Student: What is the target, and where does the binder sit on it?

Tutor: It is TusD, a subunit of a bacterial sulfurtransferase complex. The site is a largely hydrophobic helical surface, bordered by strands and polar side chains. All structures and binding effects here are computed, not measured.

Student: The target sequence is MRLTILVQCPPQAYSDSLNALNFSAAALKRGHSIDKVFFYGDGVYTAGAQTAAAQDDKSVSELWQNFIEENSIDALVCISSATQRGIIDDERFSRTNTNNMTCLPCYRIAGLGELIDAYQQGHRLIQFH

The starting design, a 91-residue minibinder, is AFYLLDEILADMKDEVKILKEGKDEKQLDKLERRIERLLKNQERELEKVKKSDSKDKGKEVREIRRLLRLIRAALKMIRRLKREIRRERRN

How do they meet?

Tutor: On the binder's first helix, Ile8 and Met12 lie against target Leu112 and Ile116. Its second helix faces target Gly113 through Gln120. This design is our first baseline, and any variant predicted to improve on the baseline replaces it.

Student: What would you expect the binder mutation E15P to do to binding?

Tutor: Probably weaken it. Glu15, in the first helix, rests against target Ile79 and Gly111 and hydrogen-bonds to the backbone of Leu112. With proline, no reliable pose emerges. Proline cannot make that bond and may also distort the helix.

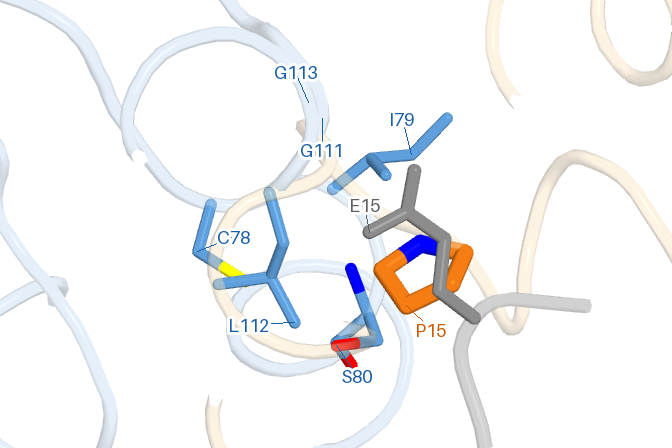
E15P laid onto the earlier design's pose near target Ile79, Gly111 and Leu112, with the old side chain gray, the new one orange and target residues blue. The close-ups each come from a single predicted structure, whose polar contacts are dashed; the description keeps to bonds found in a majority of the models.

Student: Would E15V be a stronger or a weaker candidate?

Tutor: Weaker, the predictions suggest, again without a dependable pose. Valine is less disruptive to a helix than proline, but it is short and nonpolar. The shared loss of the bond to target Leu112 may explain both results.

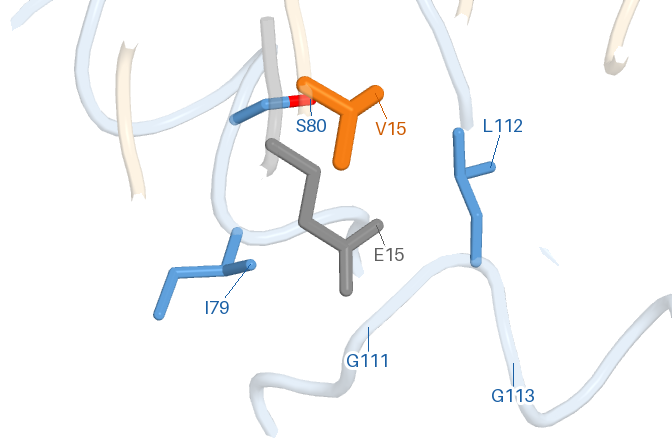
E15V beside target Ile79, Gly111 and Leu112.

Student: Does L5M with L38F leave binding better or worse?

Tutor: Better, as modelled, so this becomes the baseline. In the first helix, Met5 keeps leucine's contact with target Tyr119 and also reaches Ile116. In the second, Phe38 covers target Ile116, Tyr119 and Gln120 as leucine did, although the backbone hydrogen bond to Gln120 drops out here, as does binder Glu7's bond to target Gln8. Flexible methionine and a broad ring may fill this hydrophobic patch more fully, but neither can be credited separately.

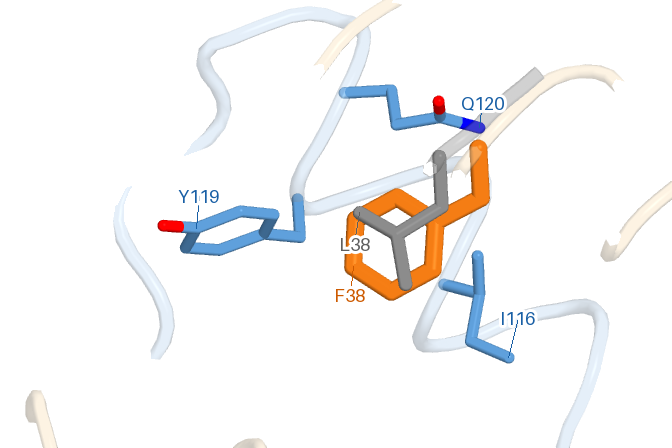
L38F with target Ile116, Tyr119 and Gln120.

Student: What is the predicted consequence of I35M with F38V?

Tutor: Decline, and a large one, with no trustworthy pose. Ile35, in the second helix, only grazes target Ile116, whereas Phe38 spans the patch. Small, branched valine could leave a gap there, though methionine may contribute too.

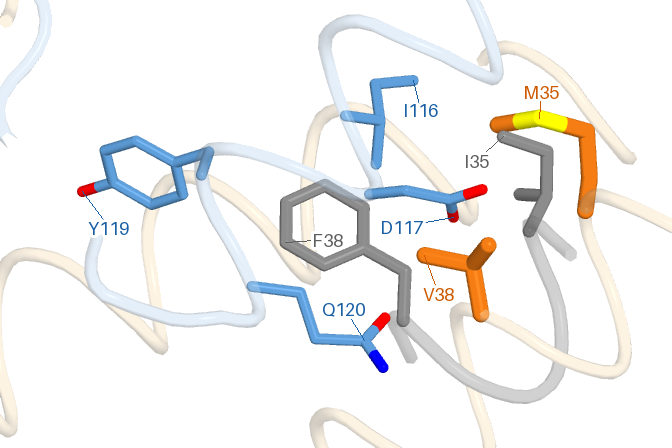
F38V and I35M near target Ile116, Tyr119 and Gln120.

Student: How would you rate E7I with G22H?

Tutor: Most likely very harmful, since the model cannot place the binder confidently. Both are in the first helix. Glu7 hydrogen-bonds to target Gln127, which isoleucine cannot do, while Gly22 has no regular partner. The lost bond or histidine's added bulk could be responsible.

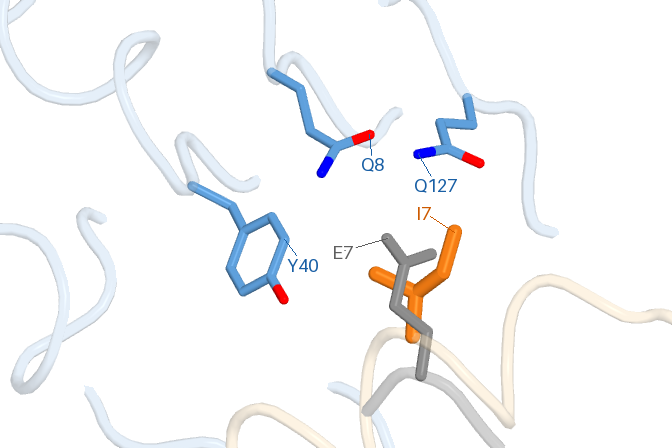
E7I near target Gln8, Tyr40 and Gln127.

Student: What should M5I with R37N do to binding?

Tutor: Probably nothing, so the baseline stays. Ile5 keeps target Tyr119 but loses Ile116. Arg37, in the second helix, only brushes target Asp117 and Gln120 in this baseline, and asparagine brushes just Gln120. Binder Leu4 and Glu15 gain packing on target Gln127 and Leu112 respectively, perhaps offsetting the losses.

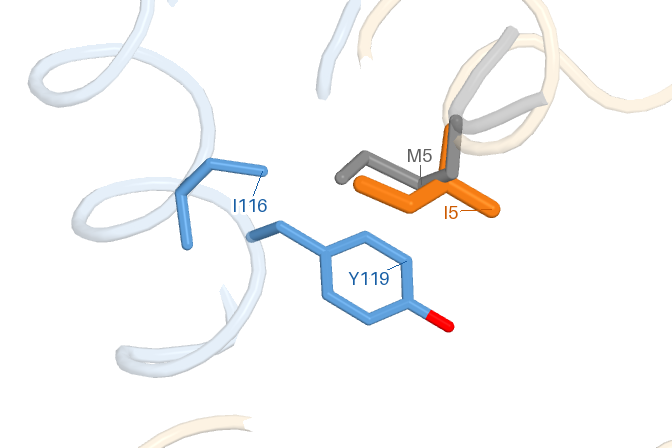
M5I beside target Ile116 and Tyr119.

Student: Is L67R a stronger or a weaker candidate?

Tutor: Stronger, by prediction, and it joins the baseline. This third-helix position makes only glancing contact with target Tyr119, before and after, so the contacts don't explain the gain. A long, charged side chain may simply suit the edge of the interface.

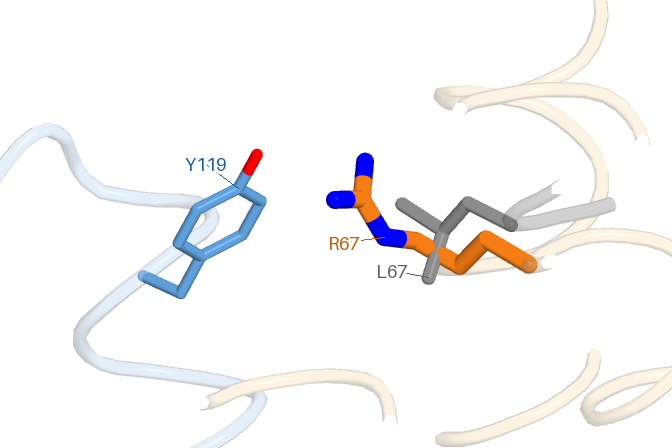
L67R near target Tyr119.

Student: Is binding better or worse with G22L and K59R?

Tutor: Better, as computed, and both carry forward. Where glycine had no lasting contact, Leu22 packs against target Arg92 and Phe93, extending the first helix's footprint. Leucine also favors helices more than glycine does. Position 59, in the third helix, has no steady partner either way, so Leu22 is the likelier contributor, though it isn't tested alone.

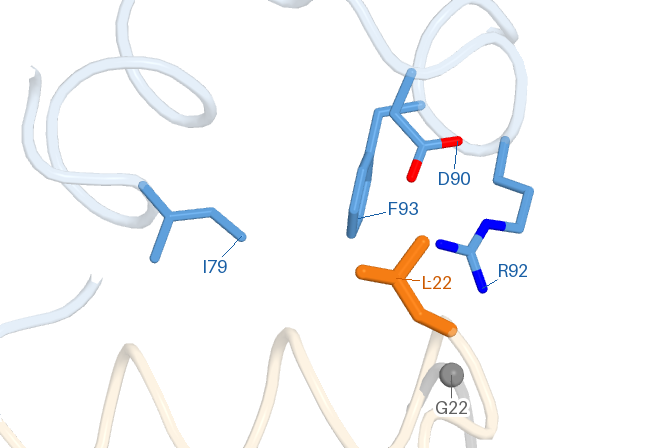
G22L near target Ile79, Arg92 and Phe93.

Student: What is your forecast of the effect of K23G with N41G?

Tutor: None, and neither is kept. Position 23 is in a loop, with no steady target contact as lysine or glycine. Asn41, in the second helix, now only skims target Gln120, and glycine gives that up. Apparently little depends on these side chains.

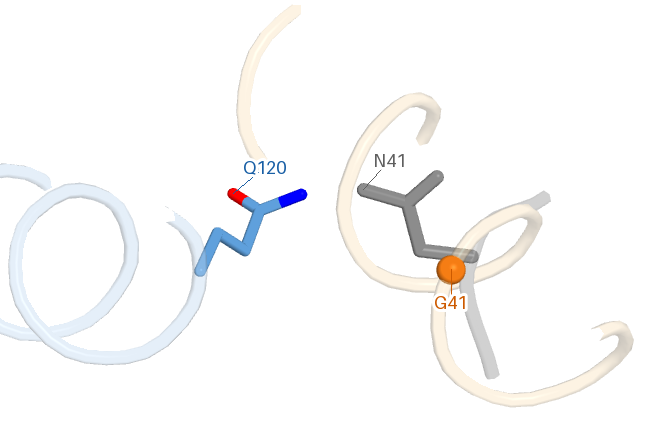
N41G near target Gln120.

Student: How do you rate L31Q with N41G?

Tutor: Harmful, most likely. In the second helix, leucine and glutamine at 31 both just graze target Gly113, and position 41 remains marginal to Gln120. Since N41G seemed tolerated before, suspicion falls on a polar glutamine that finds no hydrogen bond in this setting, but that is an inference.

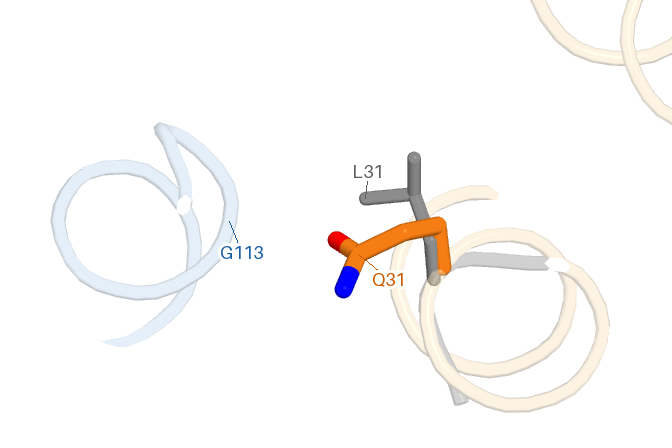
L31Q beside target Gly113.

Student: What do you expect from R34F?

Tutor: Probably weaker binding. Arg34, in the second helix, lies on target Gly113 and Asp117 and forms salt bridges with Glu114 and Asp117. Phenylalanine keeps the packing but cannot pair with the acids. Binder Glu15 also trades target Ile79 for packing on Ser80 and Leu112 and a hydrogen bond to Ser80. In this variant, that apparently doesn't repay the lost salt bridges.

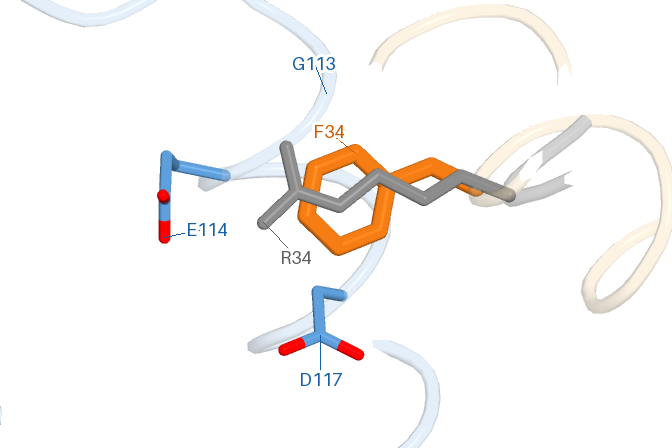
R34F with target Gly113, Glu114 and Asp117.

Student: Would F38T with Q42K be stronger or weaker?

Tutor: Much weaker, the model suggests, and it finds no convincing pose. In this baseline Phe38 both covers its patch and makes a backbone hydrogen bond to target Gln120, while Gln42, a turn along, hardly meets Tyr119. Like valine, threonine is probably too small to replace the ring, though lysine's share is unknown.

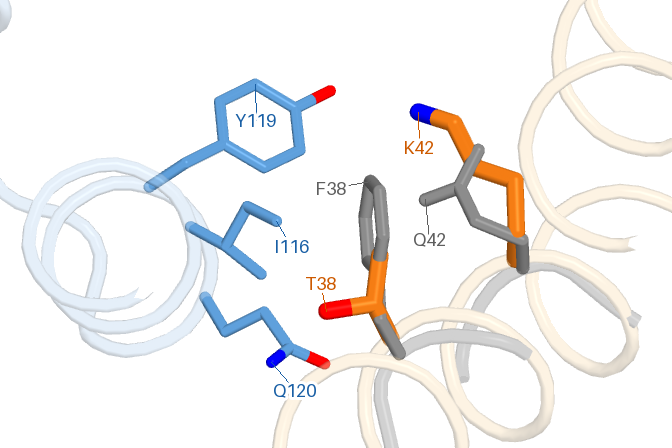
F38T and Q42K laid onto the earlier design's pose, near target Ile116, Tyr119 and Gln120.

Student: Do L9Y and L22F leave binding better or worse?

Tutor: Far worse, as predicted. In the first helix, Tyr9 loses leucine's light touch on target Ile116, and binder Met5 loses Ile116 as well. Phe22 meets target Arg92 and Phe93 just as leucine did. The bulkier rings may shift the helix, but the contacts don't fully account for so large a drop.

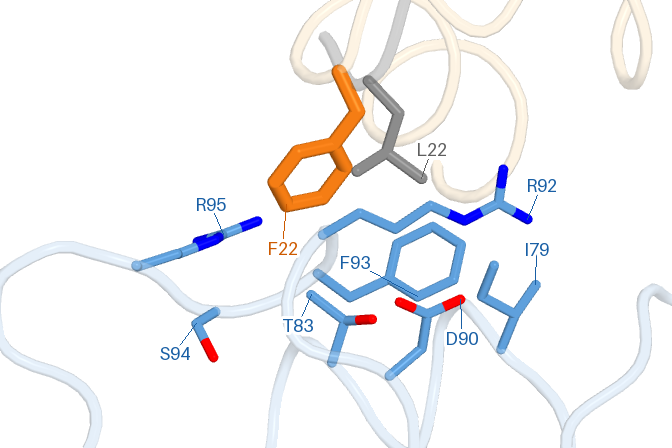
L22F among target Ile79, Arg92 and Phe93.

Student: What is predicted for R37Y with F38M?

Tutor: Decline, a steep one. Arg37 forms a salt bridge with target Asp117 in this baseline, whereas tyrosine leans on Gln120. Met38 retains only Ile116, giving up Tyr119 and Gln120. Binder Met5 also loses target Ile116, and binder Arg34 its bridge to Glu114. Gains at binder Glu7, Ile8 and Glu15 don't compensate. Reduced coverage at 38 and lost charge pairing are both plausible causes.

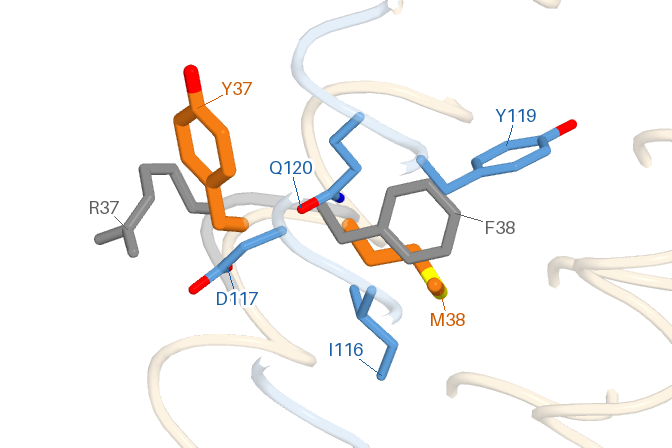
F38M and R37Y with target Ile116, Asp117, Tyr119 and Gln120.

Student: How would you rate L31Q with R34F?

Tutor: Beneficial, most likely, and the pair enters the baseline. Gln31 now packs on target Gly111 and hydrogen-bonds to the backbone of Gly113. Phe34 gives up the salt bridges but lies across Gly113, Glu114 and Asp117. Binder Ile8 gains target Ile116, and Glu15 gains Ser80 and Leu112.

R34F alone was predicted to hurt, as was L31Q alongside N41G, so the two seem to cooperate. Glycine leaves the target's backbone exposed, and replacing arginine with the ring may let glutamine reach it.

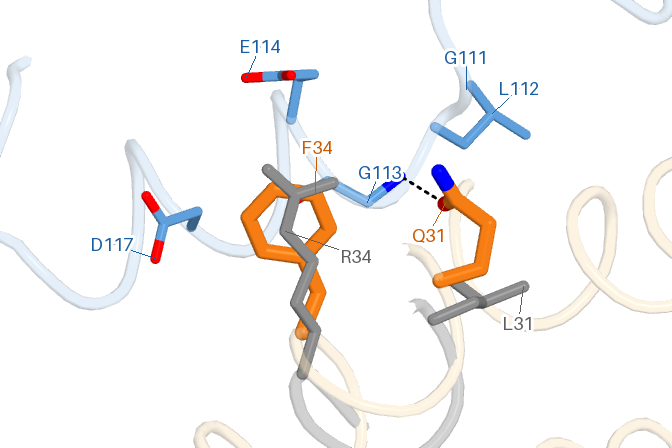
R34F and L31Q with target Gly111, Gly113, Glu114 and Asp117.

Student: What would you expect E15F with I18T to do?

Tutor: Probably weaken binding greatly, as no credible pose remains. Phenylalanine cannot make Glu15's bond to the target Leu112 backbone and may crowd Ile79, Ser80 and Gly111. A turn along the first helix, Ile18 rests on target Ser80, Thr83 and Gln84, where threonine offers less nonpolar surface. Either could matter, though the result fits the other substitutions at 15.

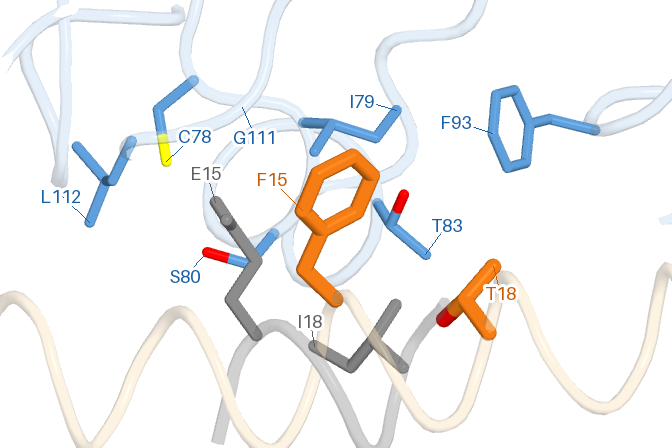
E15F and I18T near target Ile79, Ser80, Thr83 and Leu112.

Student: Which design is best overall?

Tutor: The one carrying L5M, G22L, L31Q, R34F, L38F, K59R and L67R. It is predicted to bind far better than the start, with a confidently modelled interface in which binder Arg67 now hydrogen-bonds to target Tyr119. Its sequence is AFYLMDEILADMKDEVKILKELKDEKQLDKQERFIERFLKNQERELEKVKKSDSKDKGREVREIRRRLRLIRAALKMIRRLKREIRRERRN

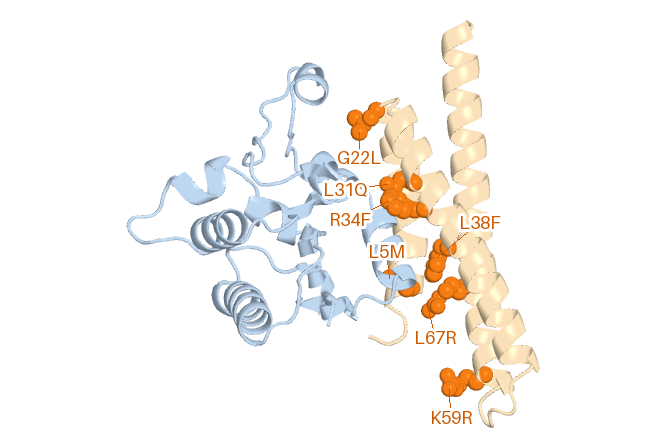
The whole final complex, with the target pale blue, the binder pale orange and side chains that differ from the start as orange spheres.

Student: So what does this target want from a binder?

Tutor: The predictions favor hydrophobic coverage of target Leu112, Leu115, Ile116 and Tyr119, supplied by binder Met5, Ile8, Met12 and a broad ring at 38. Isoleucine also appears acceptable at 5. Along the first helix, Ile18 covers target Thr83 and Leu22 reaches Phe93.

Around that core, they favor polar side chains that find partners: binder Glu15 at the target Leu112 backbone, and Gln31 at the Gly113 backbone when Phe34 accompanies it. Binder Asp11 bonds to target Tyr40, though it is never varied, and arginine suits the edge at 67. Positions 23 and 41 seem tolerant.

They argue against proline or hydrophobic residues at 15, and against Phe34 without Gln31. With less certainty, because these mutations came in pairs, they also disfavor valine, threonine or methionine at 38, isoleucine at 7 with histidine at 22, and aromatic rings at 9 and 22 together.